Researcher: The target is a CRISPR type III-associated protein from Actinomycetes, possibly just one domain of it.

Its sequence: MTSQTNILRFQIDFLGPFHVSSSPDEGLDRTVDREVPLPASGIKGLMRAQCTHILMVPTSIVDSIFGSKKCEAAWLWTDPEFATDPIPEKVARLRLSDSDDGAAESGLLMLGEHLWATTASFTLTMRHPLEADEAARHRLVLRAAARSIVGLGGSRRRGEGWVNVFDVNPDGTPAAWSVEDSSRLLDLRESAA

The starting 63-residue minibinder: SRREAILRALLQIFAAGLIFRDVEYYRDDDDDYLEFDVETADGRAYTLYANQDGLITGIEERD

Computed backbone of the complex, before any changes:
Amino acid sequence: MTSQTNILRFQIDFLGPFHVSSSPDEGLDRTVDREVPLPASGIKGLMRAQCTHILMVPTSIVDSIFGSKKCEAAWLWTDPEFATDPIPEKVARLRLSDSDDGAAESGLLMLGEHLWATTASFTLTMRHPLEADEAARHRLVLRAAARSIVGLGGSRRRGEGWVNVFDVNPDGTPAAWSVEDSSRLLDLRESAA
Amino acid sequence: SRREAILRALLQIFAAGLIFRDVEYYRDDDDDYLEFDVETADGRAYTLYANQDGLITGIEERD
Repeated sequence: MTSQTNILRFQIDFLGPFHVSSSPDEGLDRTVDREVPLPASGIKGLMRAQCTHILMVPTSIVDSIFGSKKCEAAWLWTDPEFATDPIPEKVARLRLSDSDDGAAESGLLMLGEHLWATTASFTLTMRHPLEADEAARHRLVLRAAARSIVGLGGSRRRGEGWVNVFDVNPDGTPAAWSVEDSSRLLDLRESAA
Repeated sequence: SRREAILRALLQIFAAGLIFRDVEYYRDDDDDYLEFDVETADGRAYTLYANQDGLITGIEERD
């Protein structure tokens, strides 16, 4: 099997339900089938944040990978493809009413939606050829950023949207993270030494 | 620094094949430490303890 340095493949394992914004009563099955509950832009934003806040990747490398006002992103994100269609579930939440008598309105709860899924996948594709060392740095950073993600989706509620995200080999098996990978990542932060 | 310790411990978690869930920093009168919530691929949950240098110093299985 030929190795392709211009492509990275990622798998998302869902460890719990995740939230989808929808109309209060309708559109569940149709919106799930046609909606993109995990758009590429959201995943890209999460990965960028991990690079900055968790991985402490130098800003110049982050900007080269993800783009900035001054430079085009070196990589393109695809929308995740689910292994099986996500299964919607309505979730009721209790809210206190702000009615004049202050009573809670049982049966008039706000409806949210949870989606249940098993796995999804997405790819990153290099926009233009990079020098070998730069490509290796980008791949290392992107692999680490994905692996550091713990949650996806729009909800900030604890427990919702828990995932495991990791790169995979061309045969679909999880790629290994080595001690050498760790050393190389740490060296990026200490380049001035 | 706290961020550097977190990263060093996180990379050990990656190399061990563990799934990273959460990290918290705790200040203590004697020494500060980190707690990592991790899982194995087969779903067993653990708490890893790390010191301020990012060295994993302990492990507990969670029920």

What is the site like?

Modeller: It is largely hydrophobic, running from the target's Leu55 and Met56, past Leu186 and Trp177, to Val150 and a short strand at Val163. The binder presents its first helix and first strand. Every structure and outcome here is a prediction, with no experiment behind it.

Researcher: I'll name edits on the binder and their contacts on the target. Take Glu4 to Trp, Phe14 to Lys and Arg21 to Ile. Glu4 forms a salt bridge with Arg189, Phe14 lies against Ala144, Arg147, Ser148 and Trp177, and Arg21 hydrogen-bonds to the Val150 and Val163 backbone.

Modeller: This mutant is a far poorer predicted binder, with no reliable placement. Lysine probably suits that aromatic contact badly, especially beside target Arg147, but the salt bridge and hydrogen bonds go too.

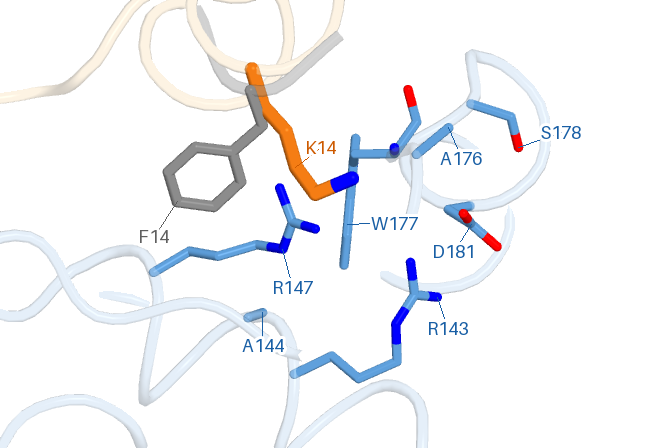
Phe14 to Lys, overlaid on the starting pose near target Arg147 and Trp177, with old side chains gray, new ones orange and target residues blue. In every panel, a dashed line is a polar contact in that particular model; the discussion ignores those that don't recur across predictions.

Researcher: What about Ala15 to Trp, Ile19 to Gln and Arg21 to Ala? Ala15 grazes Trp177, Ile19 rests on Asn164, and Arg21 also leans on Trp162.

Modeller: The modelled interface deteriorates sharply, and the docking becomes uncertain. Tryptophan may crowd the helix, while alanine cannot replace arginine's reach.

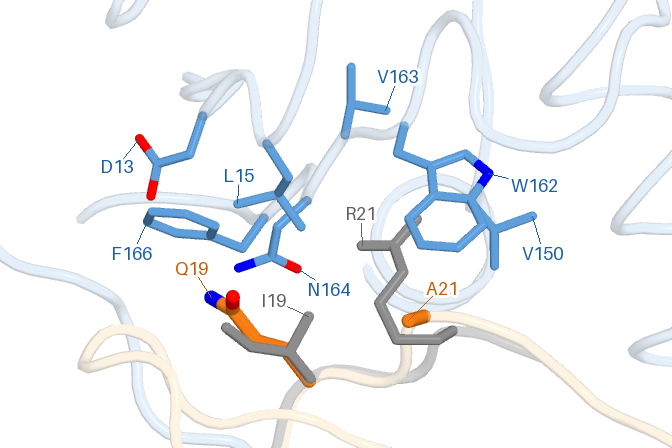
Arg21 to Ala and Ile19 to Gln, overlaid on the starting pose near target Trp162 and Asn164.

Researcher: Suppose Glu4 to Tyr, Phe20 to Leu and Arg21 to Met. Phe20 touches Val150, and the other two make those polar contacts.

Modeller: That gives a poorer predicted binder. Tyr4 meets target Met56, Leu186 and Arg189, Leu20 keeps Val150, and Met21 contacts Leu15 and Trp162. Binder Arg8 leaves Leu186. The new packing apparently fails to repay the lost salt bridge and hydrogen bonds.

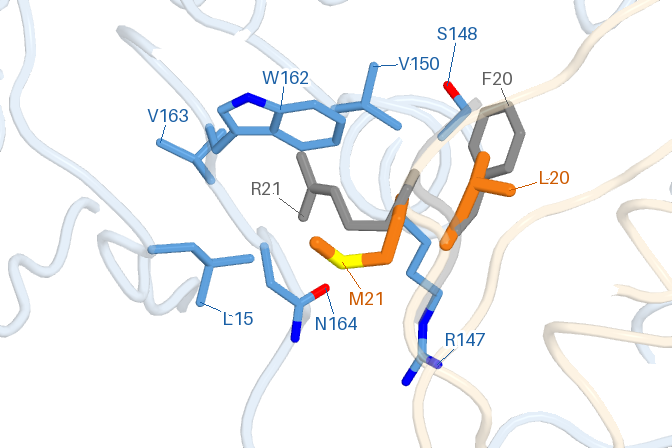
Arg21 to Met and Phe20 to Leu, beside target Leu15, Val150 and Trp162.

Researcher: And Arg3 to Lys, Leu7 to Gly and Ala15 to Glu? Arg3 hydrogen-bonds to the Thr52 backbone, Leu7 nestles against Leu55, Met56 and Leu186, and Ala15 skims Trp177.

Modeller: The modelled interface deteriorates badly, leaving no trustworthy pose. Glycine offers that hydrophobic patch no side chain, which is one plausible cause.

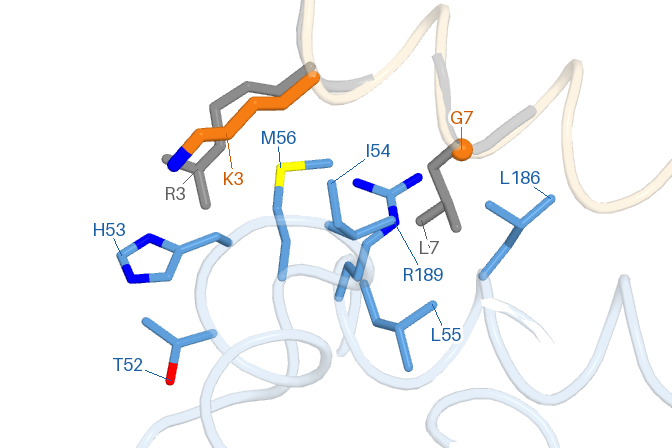
Leu7 to Gly and Arg3 to Lys, overlaid on the starting pose near target Thr52, Leu55 and Met56.

Researcher: Consider Glu4 to Asn, Leu11 to Val and Ala15 to Pro. Leu11 contacts Trp177, Ser182, Leu185 and Leu186, between the other two on the helix.

Modeller: It is a much poorer predicted binder, without a settled position. Proline may distort the helix this far along, and asparagine cannot form the salt bridge. Valine's own effect is hidden.

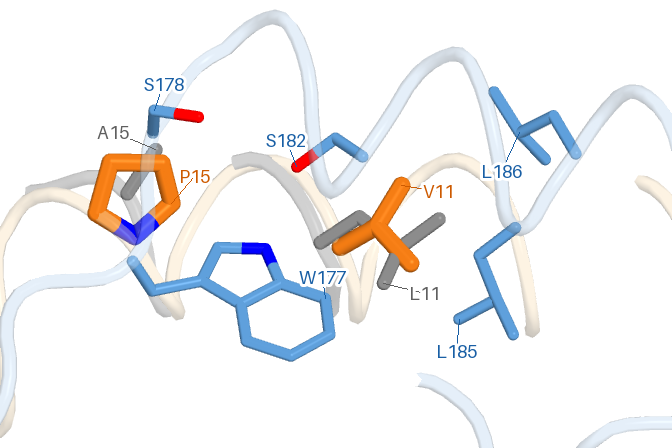
Leu11 to Val and Ala15 to Pro, near target Trp177, Ser182 and Leu186.

Researcher: How about Leu7 to Met, Ile19 to Thr and Phe20 to Tyr? Their partners include Met56, Asn164 and Val150, respectively.

Modeller: Mild as they look, the modelled interface deteriorates greatly. No dependable pose emerges, so contacts cannot explain why.

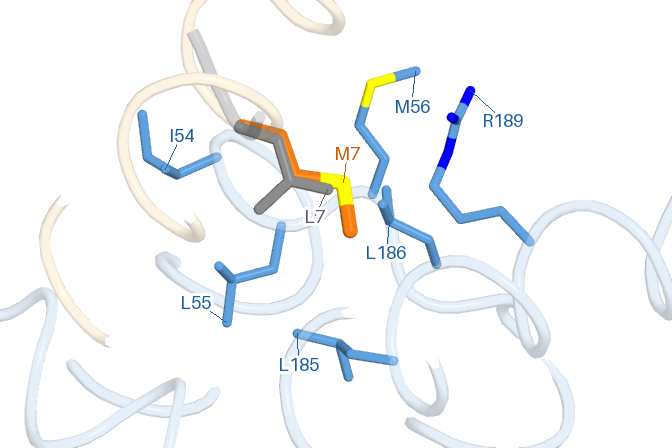
Leu7 to Met, near target Leu55, Met56 and Leu186.

Researcher: Take Leu11 to Arg, Phe14 to Tyr and Phe20 to Leu. The first two share Trp177, and Phe20 covers Val150.

Modeller: A far poorer predicted binder results, its placement unclear. Burying a charge against the target's leucines is probably costly.

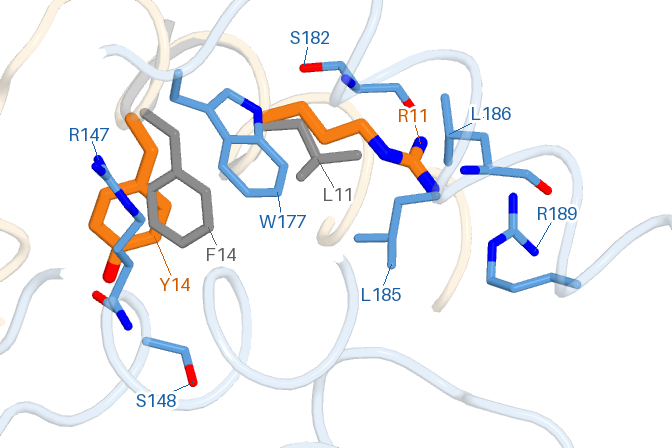
Phe14 to Tyr and Leu11 to Arg, overlaid on the starting pose near target Trp177 and Leu185.

Researcher: What does Phe20 to Tyr do alone, at that Val150 contact?

Modeller: The modelled interface is about as good as before, so the starting design remains the current lead. Tyr20 touches Ser148 as well as Val150. The retained ring seems sufficient, with no clear benefit from the hydroxyl.

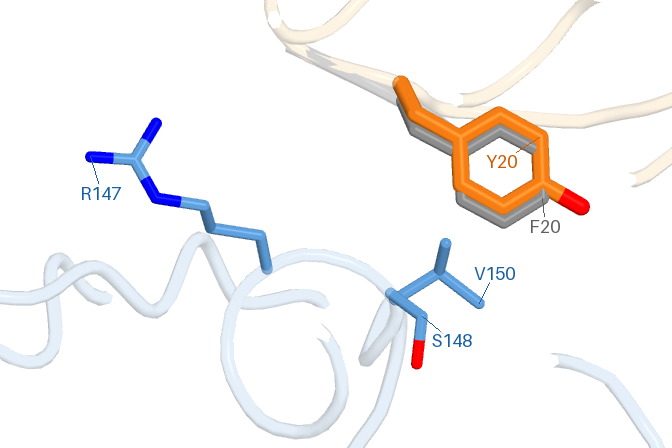
Phe20 to Tyr, beside target Ser148 and Val150.

Researcher: And Ile59 to Ala? It sits in the fourth strand, with no consistent target contact.

Modeller: This is a better predicted binder and becomes the current lead. Ala59 makes no steady contact either, so the gain is unexplained, though it might act through the binder's fold.

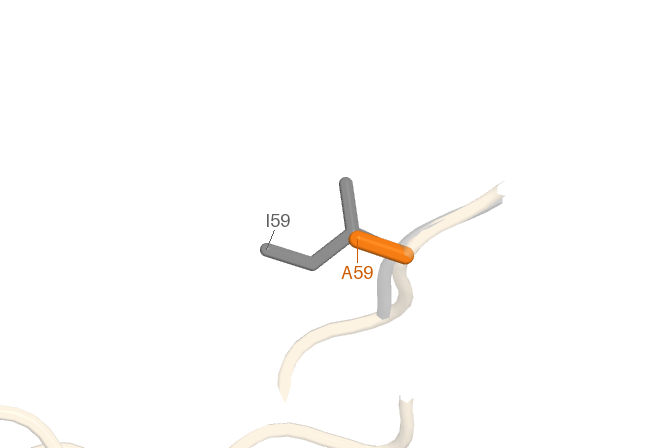
Ile59 to Ala, with no target residue close enough to draw.

Researcher: On that lead, what about Leu7 to Pro, where leucine meets Leu55, Met56 and Leu186?

Modeller: The modelled interface deteriorates. Pro7 keeps target Leu55 and Met56 but trades Leu186 for Arg189. Binder Ala15 gains Val179, while Arg3 loses its Thr52 hydrogen bond and Ile19 leaves Asn164, suggesting a shifted seating.

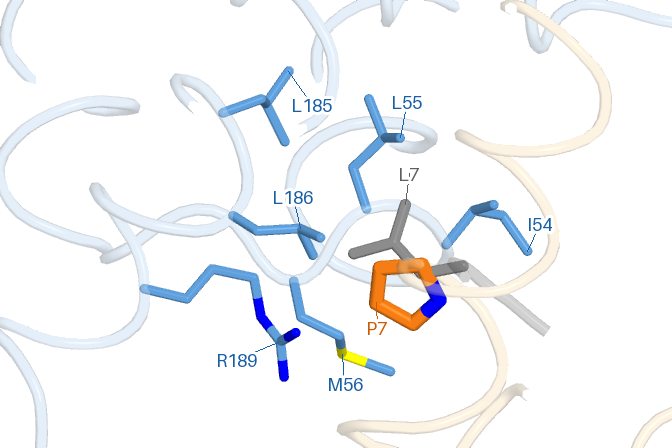
Leu7 to Pro, near target Leu55, Met56 and Arg189.

Researcher: Suppose Leu7 to Pro comes with Ala9 to Gly and Asp30 to Pro. Neither helical Ala9 nor loop residue Asp30 steadily touches the target.

Modeller: Again, a poorer predicted binder than the current lead. Pro7 makes the same contacts, and Ala15 again reaches Val179. Arg3 swaps Thr52 for a backbone hydrogen bond with Arg189, which apparently does not compensate.

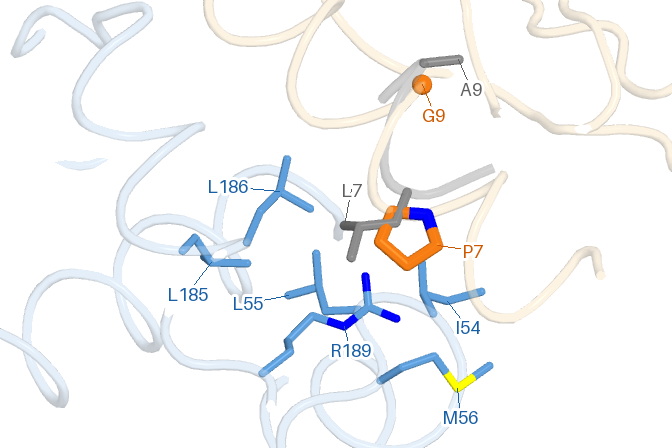
Leu7 to Pro and Ala9 to Gly, with target Leu55, Met56 and Arg189.

Researcher: How do Arg3 to Gln, Leu11 to Gln and Arg21 to Lys fare? In this lead they contact Thr52, the Leu186 patch, and Leu15 and Trp162, respectively.

Modeller: The modelled interface deteriorates severely, and the binder cannot be placed reliably. A polar amide at position 11 probably mismatches its oily surroundings.

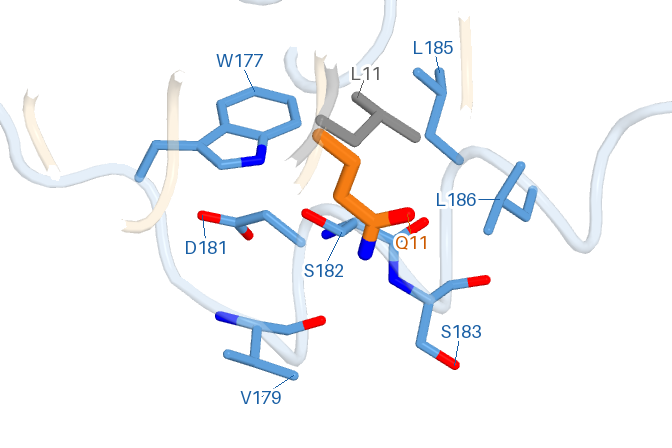
Leu11 to Gln, overlaid on the lead's pose near target Trp177, Leu185 and Leu186.

Researcher: Consider Arg8 to Val, Leu11 to Tyr and Phe20 to Gly. Arg8 shares Leu186 with Leu11 and sits near the like-charged Arg189. Phe20 now touches Ser148 and Val150.

Modeller: The mutant is a much poorer predicted binder, with doubtful docking. Any relief of repulsion may be outweighed by tyrosine's bulk or the missing ring at position 20.

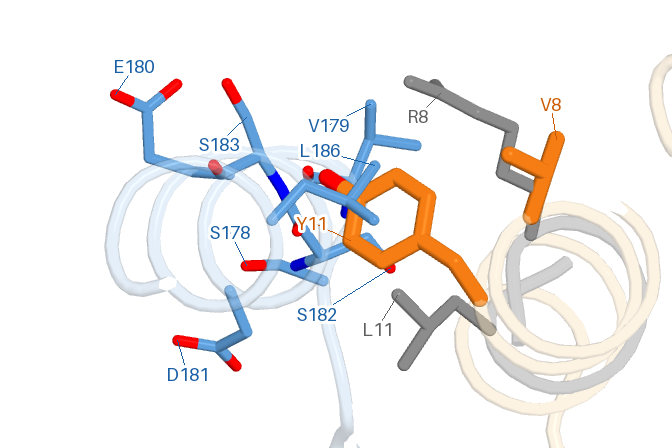
Leu11 to Tyr and Arg8 to Val, overlaid on the lead's pose near target Ser182 and Leu186.

Researcher: And Arg8 to Gln, Ala15 to Leu and Phe20 to Leu? Ala15 now brushes Trp177, Ser178 and Val179, and the others have the partners just described.

Modeller: The modelled interface deteriorates steeply, with no convincing pose. Position 15 may have little room for leucine, though that edit is not isolated.

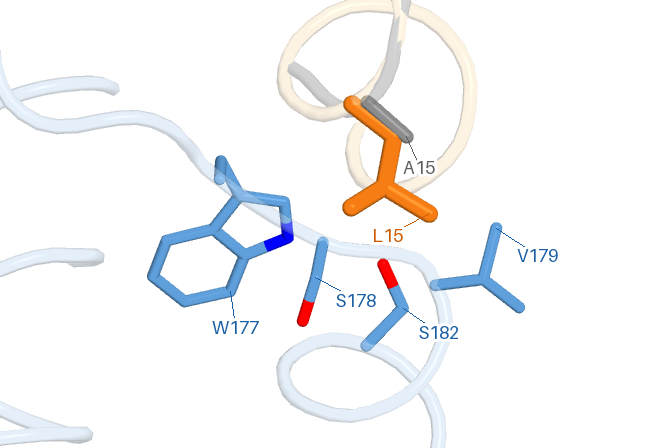
Ala15 to Leu, overlaid on the lead's pose near target Trp177, Ser178 and Val179.

Researcher: Take Leu7 to Pro, Leu11 to Val and Glu39 to Leu. Both leucines touch Leu186, and Glu39, in the second strand, grazes Trp162.

Modeller: The modelled interface improves, and all three edits enter the current lead. Pro7 contacts target Leu55, Met56 and Arg189. Val11 touches Ser182 and Leu186, with a backbone hydrogen bond to Ser182. Leu39 brushes target Leu15, and Arg3 loses its Thr52 bond. Two smaller side chains may let the helix settle differently, but Leu39 could also matter. Proline's effect evidently depends on its company.

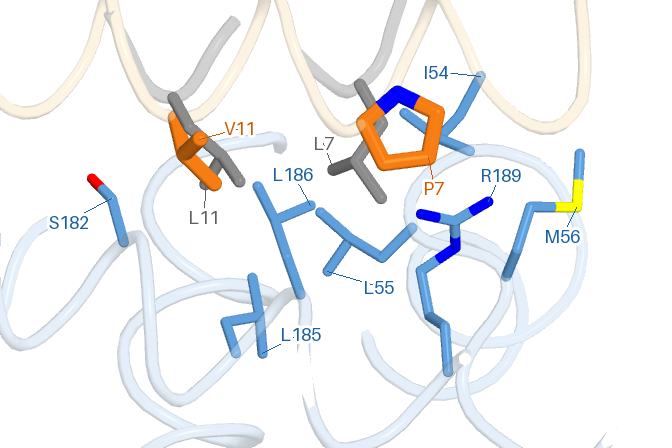
Leu7 to Pro and Leu11 to Val, near target Met56, Ser182 and Leu186.

Researcher: What about Ala9 to Gly, Leu34 to Val and the binder's own Leu55 to Ile? These helix, strand and loop positions lack steady target contacts.

Modeller: Together they give a better predicted binder, now the current lead. They still make no steady contacts, but binder Ile6 and Leu10 both gain target Ile54. A subtle repositioning may extend the hydrophobic interface, with no single edit earning the credit.

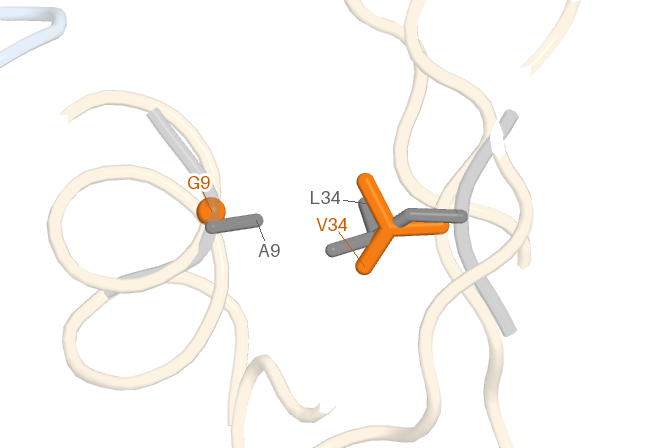
Ala9 to Gly and Leu34 to Val, with no target residue within drawing range.

Researcher: Suppose Ile6 to Phe, Phe20 to Tyr and Asp22 to Pro. Ile6 touches Ile54, Phe20 touches Ser148 and Val150, and Asp22 skims Val150.

Modeller: The modelled interface deteriorates drastically, and the pose is unresolved. Tyr20 alone was tolerated earlier, so suspicion falls on bulk at position 6 or proline disrupting the strand.

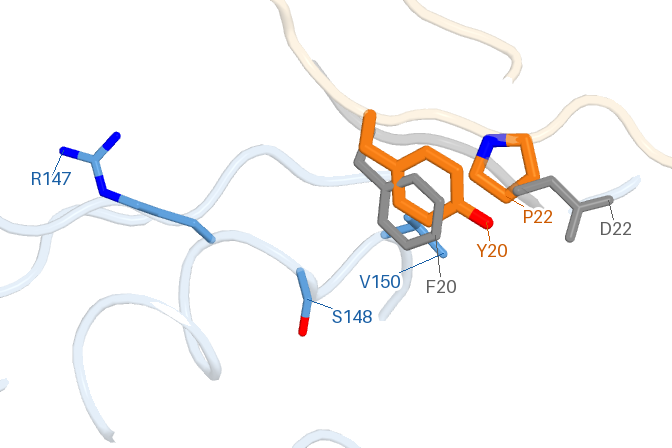
Phe20 to Tyr and Asp22 to Pro, near target Ser148 and Val150.

Researcher: And Leu10 to Phe, Phe14 to Tyr and Phe20 to Thr? Their partners include Ile54, Trp177 and Val150, respectively.

Modeller: That is a far poorer predicted binder, lacking a credible placement. Crowding at position 10, a buried hydroxyl at 14 or the lost ring at 20 could each contribute.

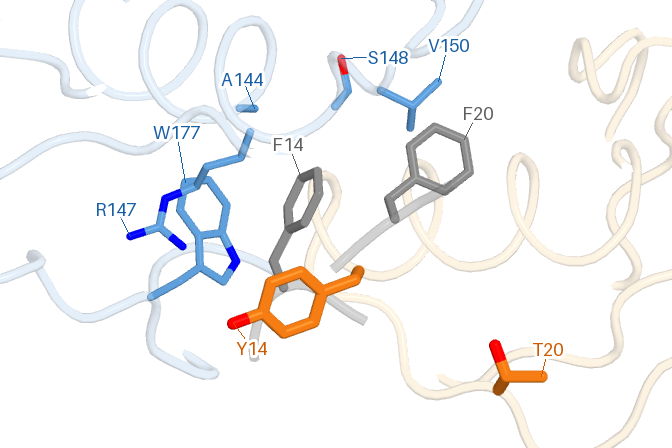
Phe14 to Tyr and Phe20 to Thr, near target Ala144, Val150 and Trp177.

Researcher: Which design comes out best overall?

Modeller: The current lead, carrying Pro7, Gly9, Val11, Val34, Leu39, Ile55 and Ala59. It is a far better predicted binder than the start, with a confidently modelled interface.

Its sequence: SRREAIPRGLVQIFAAGLIFRDVEYYRDDDDDYVEFDVLTADGRAYTLYANQDGIITGAEERD

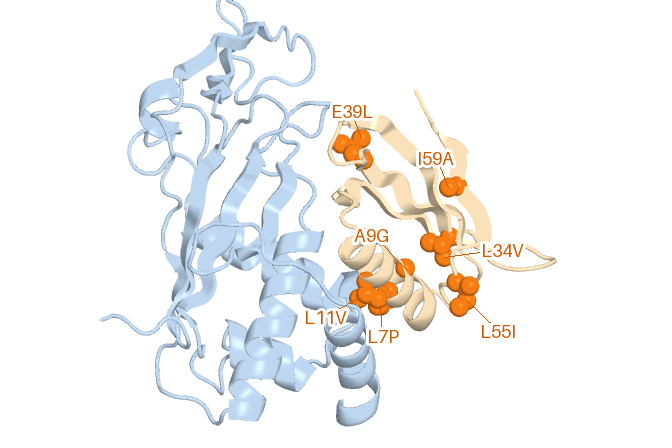
The final complex, with the target pale blue, the binder pale orange and side chains changed from the start as orange spheres.

Researcher: So what does this target want from a binder?

Modeller: The predictions favor a hydrophobic helix face: Ile6 and Leu10 against target Ile54, Pro7 against Leu55 and Met56, compact Val11 against Ser182 and Leu186, and Phe14 between Ala144 and Trp177. Pro7 is favored only alongside Val11 and Leu39.

On the binder's strand, they favor Ile19 against target Asn164, an aromatic ring at position 20 over Val150, and Arg21 hydrogen-bonding to the Val150 and Val163 backbone. Near the helix's start, Glu4 pairs with target Arg189.

They disfavor polar or bulky residues at position 11, replacing Phe14 or Ala15, and losing the Glu4 or Arg21 interactions, although those warnings all come from combined edits.